Student: The target is a NifU N-terminal domain protein of the NIF iron-sulfur cluster assembly system: MDPIYQEIILDLYRHPHNAGIVENPSADGEESNPFCGDNIRITLKIKDGVITEIAHSGQGCAISQAAVSLLTDAVKNKNIADVKNLTAADIITMLGIPISHTREACATLGLKILQRII

The starting design is a 94-residue minibinder: MSSIELLKKFLNGDIEVGEELQKRLSPKTLVKFAAEMQKEYGDDFDAFMALYDFEDALSGFIYKSKYISEEDKKIKRKNAKKFAKYVIKKLEKQ

Folding the sequences together gives this model.
Amino acid sequence: MDPIYQEIILDLYRHPHNAGIVENPSADGEESNPFCGDNIRITLKIKDGVITEIAHSGQGCAISQAAVSLLTDAVKNKNIADVKNLTAADIITMLGIPISHTREACATLGLKILQRII
Amino acid sequence: MSSIELLKKFLNGDIEVGEELQKRLSPKTLVKFAAEMQKEYGDDFDAFMALYDFEDALSGFIYKSKYISEEDKKIKRKNAKKFAKYVIKKLEKQ
Repeated sequence: MDPIYQEIILDLYRHPHNAGIVENPSADGEESNPFCGDNIRITLKIKDGVITEIAHSGQGCAISQAAVSLLTDAVKNKNIADVKNLTAADIITMLGIPISHTREACATLGLKILQRII
Repeated sequence: MSSIELLKKFLNGDIEVGEELQKRLSPKTLVKFAAEMQKEYGDDFDAFMALYDFEDALSGFIYKSKYISEEDKKIKRKNAKKFAKYVIKKLEKQ
């Protein structure tokens, strides 16, 4: 296992990317995961089928928070059609570490919300 | 105050030391200690999950979340304390 991915996860947990709330959002969704105790809210703007602004807020474990930071970086300025094609495997690949079956829900909570609201 | 003294305060329930501990204990250092802990404790213990539970405690998530069950909070706190004790052990040997 390459230790750089573990270090990146902790860095993103301590210093999340795209943290906040988008004002006057086109879409706004919130979901909780009772297994990890996570609660994530995603707000975003869509113009001409493209995500132009995106932010996340709430609280969660290191894995879910790092995953939503990476996800929001990856989908900013992307066409929503391409975002709808993202999979749980894509998120796990972004994290770069093995994710147990029981932790998959933590890693993919942000993706579930995002795909529901776009 | 030393990192060891802050970790001892953490072990005694002082949740306010978490931010300073994160400044003192880099991700690189903690990942290194987790790998060493995993080697020492074997496959029956998940040292990297203990690292993440430690980080969840330092961030305050374990204490602030209304969504984590009390049973899971207890498990996370136990793992976080075990990781903190291991970190003290490693720092004392340096």

Where do they meet?

Tutor: The binder's third and fourth helices lie against the target helix bearing Q6, E7, L10, D11, Y13 and R14. The binder loop containing F61, S65 and Y67 meets the target around G37 and Q59 to C61, while binder M49 rests against target R103. Every structure and change in binding described here is a prediction, not a measurement. Each mutant is built on the working design, the best so far, and compared with it.

Student: Does L25E+L30V+D56Y do anything to binding at all?

Tutor: Yes, it greatly weakens predicted binding. Binder D56 hydrogen-bonds to the target's Y13 and A62 backbone and sits against its C61. Tyrosine trades all that for contact with target G60, and binder L51, Y52 and S59 lose packing against the target helix. Positions 25 and 30 keep their contacts, so the bulky ring is the likeliest cause, though it isn't tested alone.

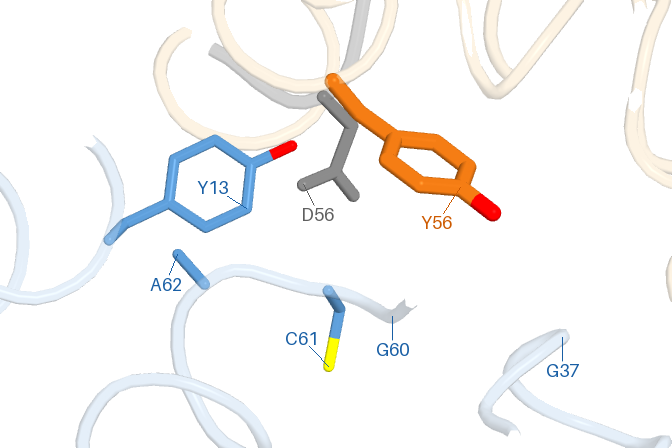
D56Y is shown with target Y13, G60, C61 and A62, the old side chain gray, the new one orange and target residues blue. These views use one predicted model apiece and draw its polar contacts as dashes; the text follows the consensus of the predictions, so the two can differ.

Student: Is S65H something I'd regret ordering, binding-wise?

Tutor: Probably; predicted binding gets worse. This loop serine hydrogen-bonds to the backbone of target G37. Histidine keeps the bond and adds packing against target G37 and D38, so the contacts don't explain the loss.

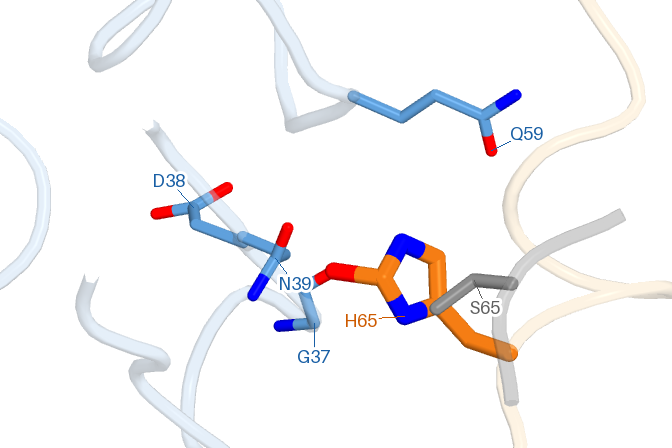
S65H is shown with target G37, D38, N39 and Q59.

Student: Is the effect of D56R+I68V on affinity positive, negative, or null?

Tutor: Strongly negative, as modelled. Arginine reaches the target's C36 and G37 backbone and forms a salt bridge with its D38, but abandons aspartate's bonds to target Y13 and A62. Binder V68 sits closer to target G37, while binder S65 loses its bond there. A long cation seems a poor substitute for the short acid, although valine may share the blame.

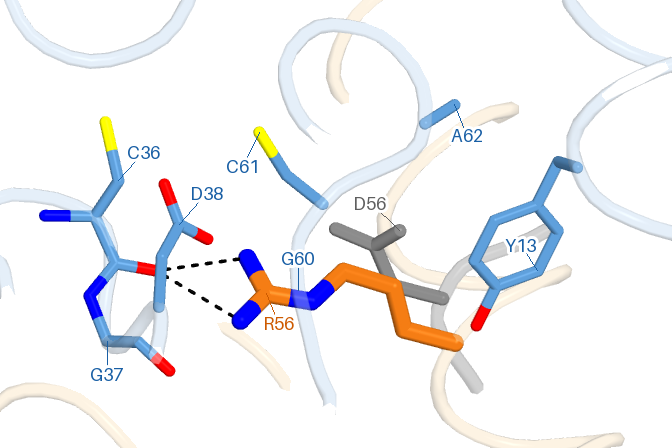
D56R is shown with target Y13, C36, G37, D38 and A62.

Student: Is complex formation favoured or disfavoured by F61Y?

Tutor: Disfavoured, in the prediction. Binder F61 lies against target G37, Q59, G60 and C61. Tyrosine retains most of that and hydrogen-bonds to the target's D38 and the backbone of its C36 and G37. Perhaps those bonds don't repay the cost of fitting in a hydroxyl and stripping its water.

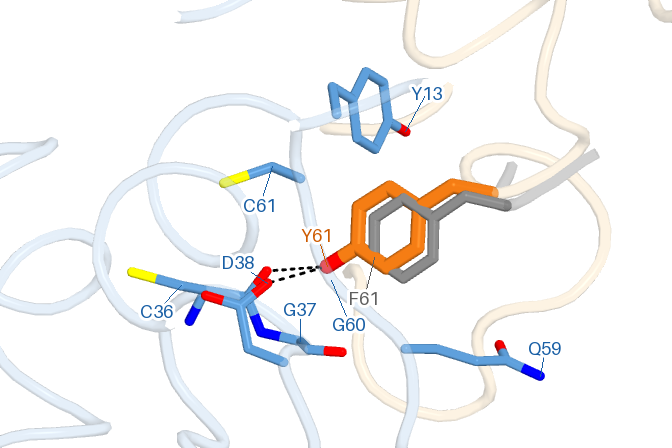
F61Y is shown with target C36 to D38 and Q59 to C61.

Student: Up, down, or flat: binding after E55Q+D56N+F61D?

Tutor: Far down, by prediction, and the mutant can't be placed reliably on the target. It removes the charge that pairs binder E55 with target R14, neutralises neighbouring D56, and swaps the loop's F61 ring for a small acid. Any of these could matter, but there are no trustworthy new contacts to judge by.

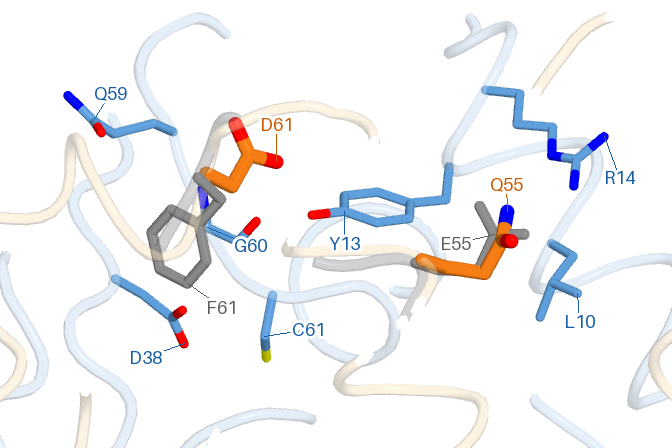
F61D and E55Q are laid onto the earlier design's pose, with target L10, Y13, R14 and Q59 to C61.

Student: Does P27Q change binding at all?

Tutor: Yes, it's predicted to weaken it sharply. Binder P27, at the start of the third helix, nestles among target E7, L10, D11 and R14. Glutamine loses the E7 contact and gains a hydrogen bond to D11. Proline's compact, rigid ring may provide a fit that a flexible chain cannot.

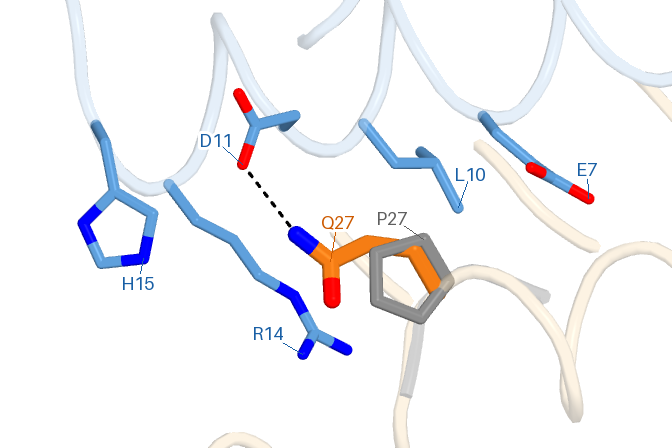
P27Q is shown with target E7, L10, D11 and R14.

Student: Would I regret ordering S59R+K64R?

Tutor: Probably; computed binding gets worse. Binder S59, in the fourth helix, hydrogen-bonds to target Y13, and arginine bonds to that residue's backbone instead. Loop position 64 only grazes target Q59 either way. That suggests the small hydroxyl suits Y13 better, without isolating it.

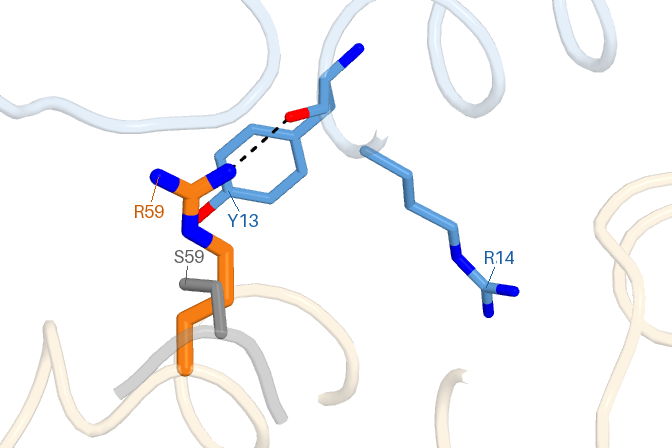
S59R is shown with target Y13 and R14.

Student: Is the effect of I68L on affinity positive, negative, or null?

Tutor: Positive, as predicted, so I68L enters the working design. Isoleucine at this loop position hardly reaches target C36 and G37, whereas leucine settles against both. The side chains are equal in size, so moving the branch outward probably improves the fit.

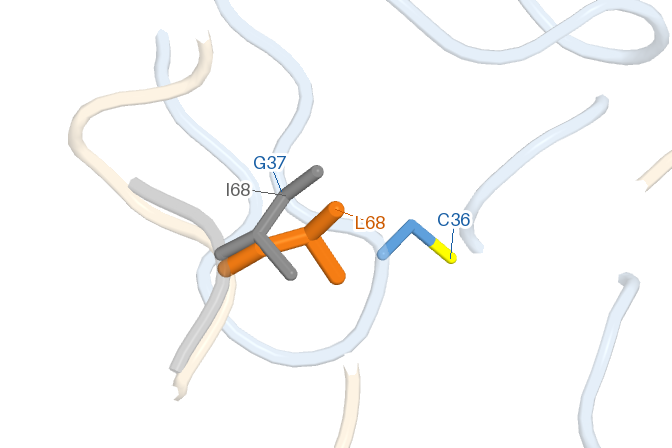
I68L is shown with target C36 and G37.

Student: Does P27G+L68E favour or disfavour the complex?

Tutor: It's predicted to disfavour it heavily. Glycine has no side chain to replace proline's packing against target L10 and R14. Glutamate keeps contact with target C36 but loses G37, and puts a charge where leucine fitted. Both edits remove nonpolar surface, and either could be costly.

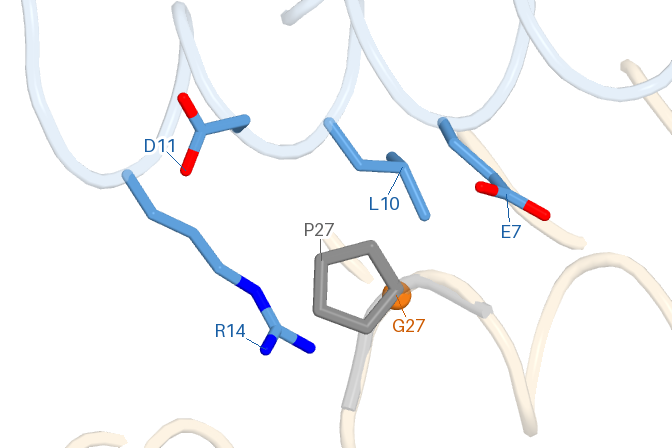
P27G is shown with target E7, L10, D11 and R14.

Student: Up, down, or flat after Q22N+K28R+D72M?

Tutor: Predicted binding is about flat, so these edits aren't kept. In the binder's second helix, N22 holds target R14 as glutamine does, partly through a backbone hydrogen bond. Binder R28 adds a salt bridge to target E7, and M72, in the fifth helix, gains packing against target F35. Together, the additions bring no evident benefit.

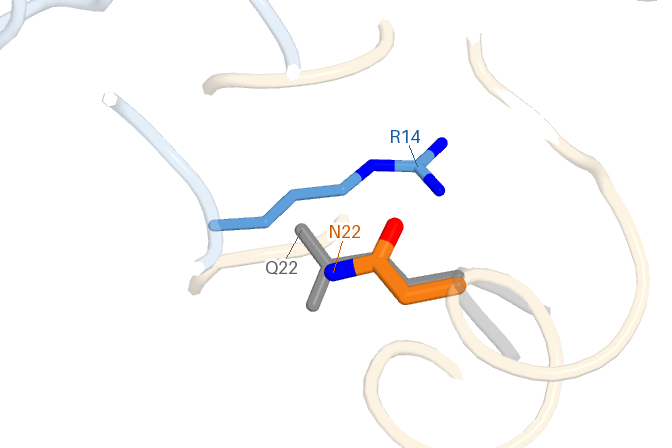
Q22N is shown with target R14.

Student: Does F61H+D72S+K76F do anything to binding?

Tutor: Yes, it strengthens predicted binding, and all three join the working design. Binder H61 keeps a ring against target G37, G60 and C61 while hydrogen-bonding to the target's C36 backbone. Binder S72 bonds to the backbone of target F35, which aspartate only brushes. F76 replaces a fifth-helix lysine lacking steady contacts and leans on target F35, C36 and R103.

Elsewhere, binder D53 gains a salt bridge to target R103, and binder S69 bonds backbone to backbone with target P34. Replacing a cation with a ring plausibly suits the F35 and R103 region, but no single edit can take the credit.

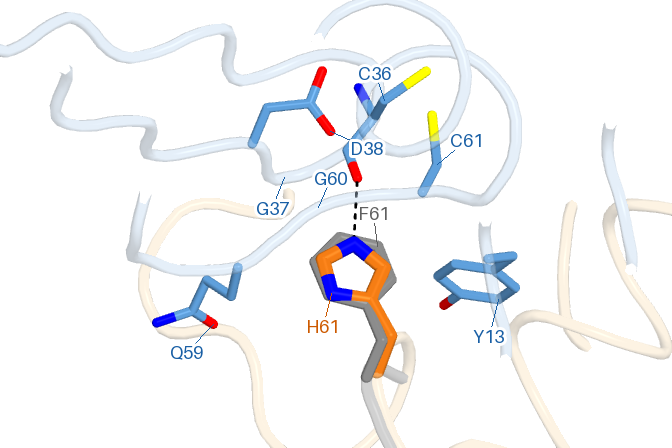
F61H is shown with target C36, G37, G60 and C61.

Student: Is M49E+S69L an order I'd regret?

Tutor: No, modelled binding improves, and both are carried forward. In the fourth helix, E49 keeps methionine's contact with target R103 and adds a salt bridge. In the loop, L69 keeps the backbone bond to target P34 and adds nonpolar contact with P34 and F35. Either gain might outweigh the packing lost between binder Y52 and target I9, and binder F76 and target R103.

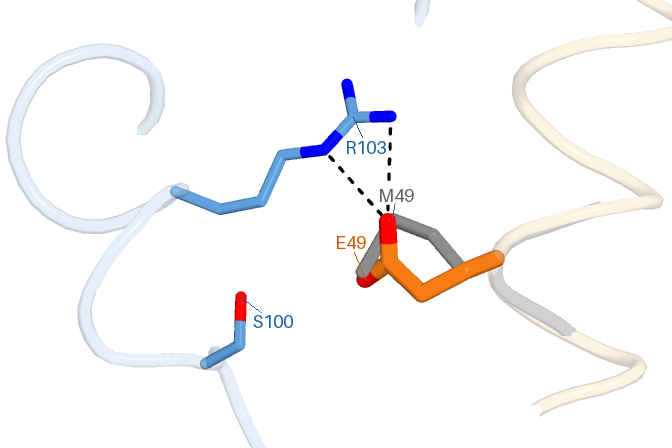
M49E is shown with target S100 and R103.

Student: Positive, negative, or null for affinity: F48I+Y67G+S72T?

Tutor: Negative, by a large predicted margin. Binder I48 scarcely reaches target Q6, where phenylalanine rests. Glycine removes the ring lying across target G37, N39 and Q59, and threonine loses serine's bond to target F35. Binder L69 and F76 also let go of target P34 and F35 respectively, so the loop region may be loosening as a whole.

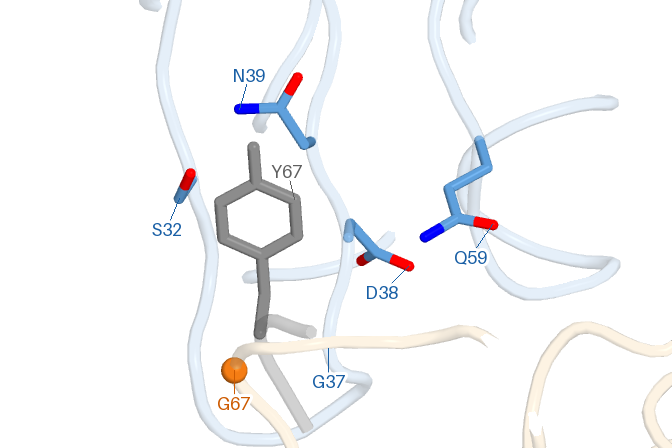
Y67G is shown with target G37, N39 and Q59.

Student: Is complex formation favoured or disfavoured by P27T+Y67K?

Tutor: Disfavoured, as computed. Threonine retains proline's contacts and hydrogen-bonds to target D11, though binder L30 loses touch with target L10. Lysine meets target S32 and G37 but gives up tyrosine's contacts with N39 and Q59. Losing either ring could account for the decline.

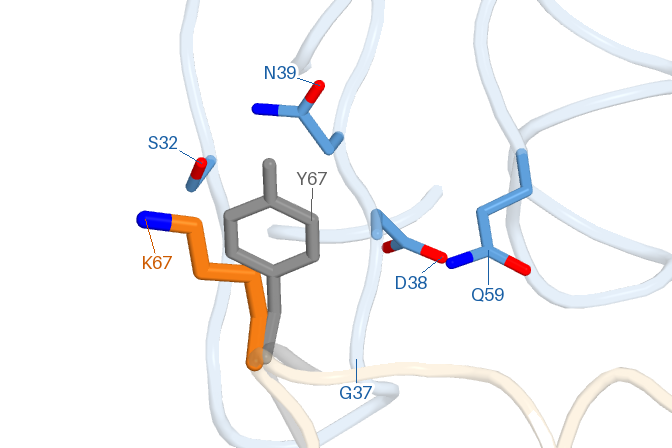
Y67K is shown with target S32, G37, N39 and Q59.

Student: Up, down, or flat: binding after P27D?

Tutor: Steeply down, in the prediction. Aspartate forms a salt bridge with target R14, but of proline's packing partners it keeps only target L10. Binder L25 loses its backbone bond to R14, and binder L30 its contact with L10. As with glutamine, a new polar interaction apparently cannot replace proline's shape.

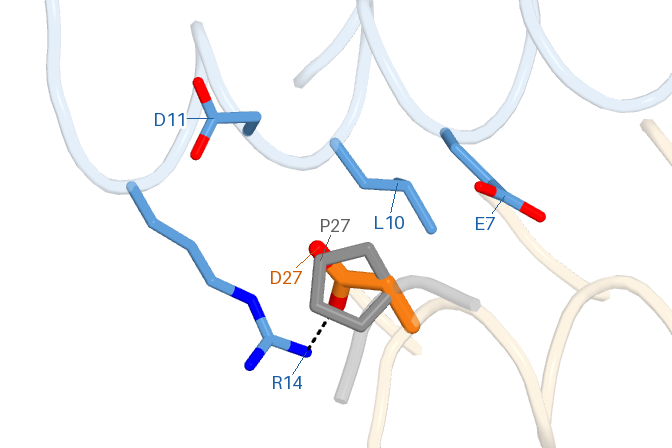
P27D is shown with target E7, L10, D11 and R14.

Student: Does D56P+Y67Q+L69F affect binding at all?

Tutor: Yes, it's expected to weaken it severely. Proline touches target Y13 and C61 but cannot make aspartate's hydrogen bonds, and may distort the binder's fourth helix. Glutamine loses most of tyrosine's packing, and binder S65 loses its bond to target G37. Binder F69 preserves leucine's contacts, making the other edits likelier causes.

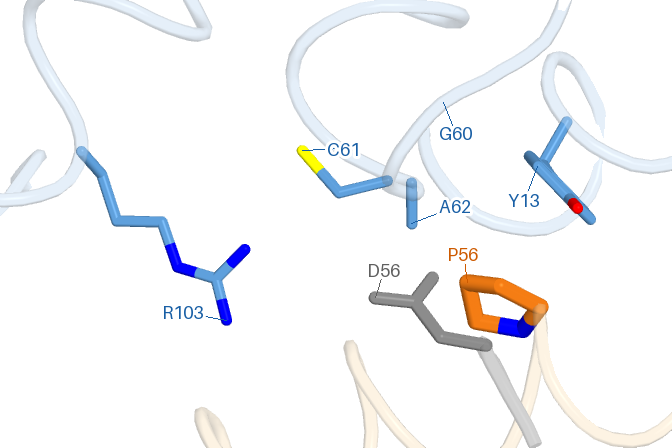
D56P is shown with target Y13, C61 and A62.

Student: Would I regret ordering E49M+H61V+L68A?

Tutor: Probably; predicted binding gets much worse. Methionine touches target I63 and R103 but forfeits the salt bridge. Valine loses histidine's bonds to the target's C36 and C61 backbone, retaining only contact with G60, and alanine is too short to cover target C36 and G37. Binder D56 also loses its bond to target Y13. The edits' shares can't be separated.

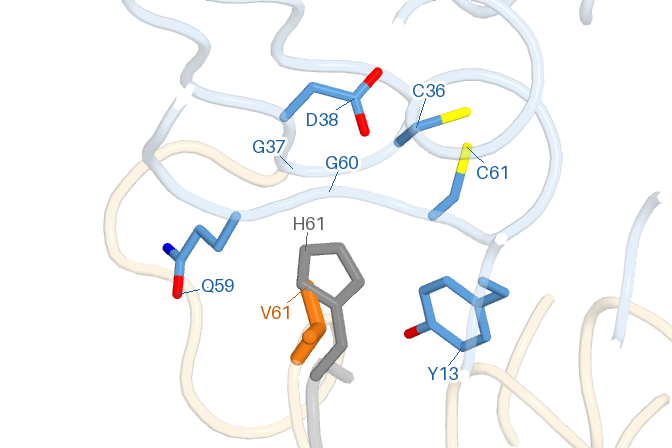
H61V is shown with target Y13, C36, G37, G60 and C61.

Student: Is the effect of K28H on affinity positive, negative, or null?

Tutor: Essentially null, as modelled, so lysine stays. Histidine keeps the contact with target E7 and adds a hydrogen bond to it. Together with the earlier arginine mutant, this suggests a fairly tolerant position in the third helix.

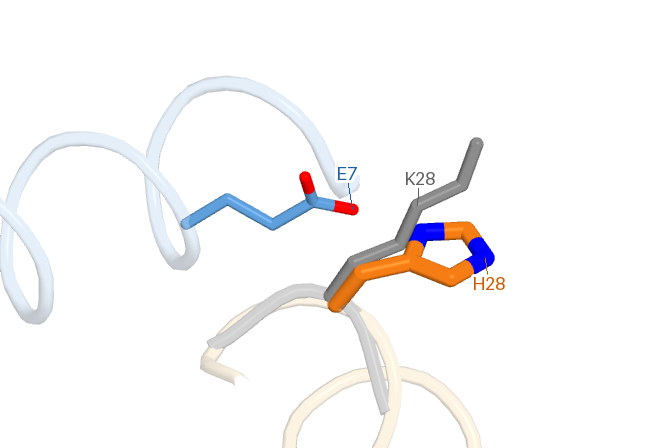
K28H is shown with target E7.

Student: Which design comes out best overall?

Tutor: The one carrying M49E+F61H+I68L+S69L+D72S+K76F. Its predicted binding is far better than the starting design's, and its interface is modelled with confidence. Its sequence is: MSSIELLKKFLNGDIEVGEELQKRLSPKTLVKFAAEMQKEYGDDFDAFEALYDFEDALSGHIYKSKYLLEESKKIFRKNAKKFAKYVIKKLEKQ

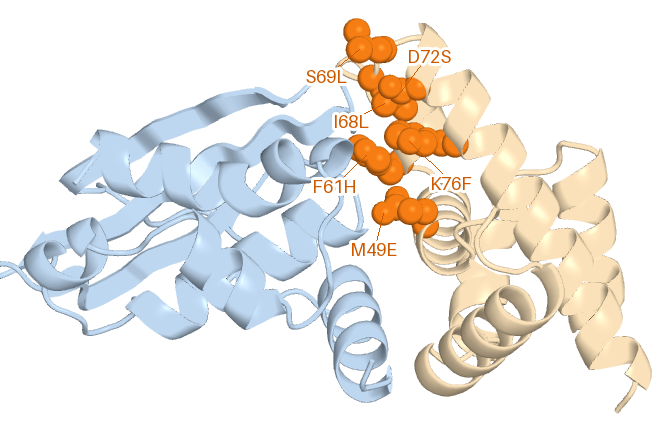
The final complex is shown with the target pale blue, the binder pale orange and side chains that differ from the start as orange spheres.

Student: So what does this target want from a binder?

Tutor: Along the target's L10, Y13 and R14, the predictions favour keeping the binder's compact P27, acidic E55 and D56, and small, hydrogen-bonding S59. Binder V31, F48, L51 and Y52 supply the surrounding packing.

Around the target's P34 to G37 and Q59 to C61, they favour a small ring that can hydrogen-bond at binder position 61, serines at 65 and 72, leucines at 68 and 69, and aromatics at 67 and 76. Binder acids at 49 and 53 complement target R103. Among the adopted edits, only I68L is supported on its own.

The predictions argue against replacing binder P27, putting a bulky residue or proline at 56, lengthening F61 to tyrosine, or trimming the loop's packing side chains. They also caution against trusting a new hydrogen bond or salt bridge by itself: several mutants gain one and fare no better, or much worse.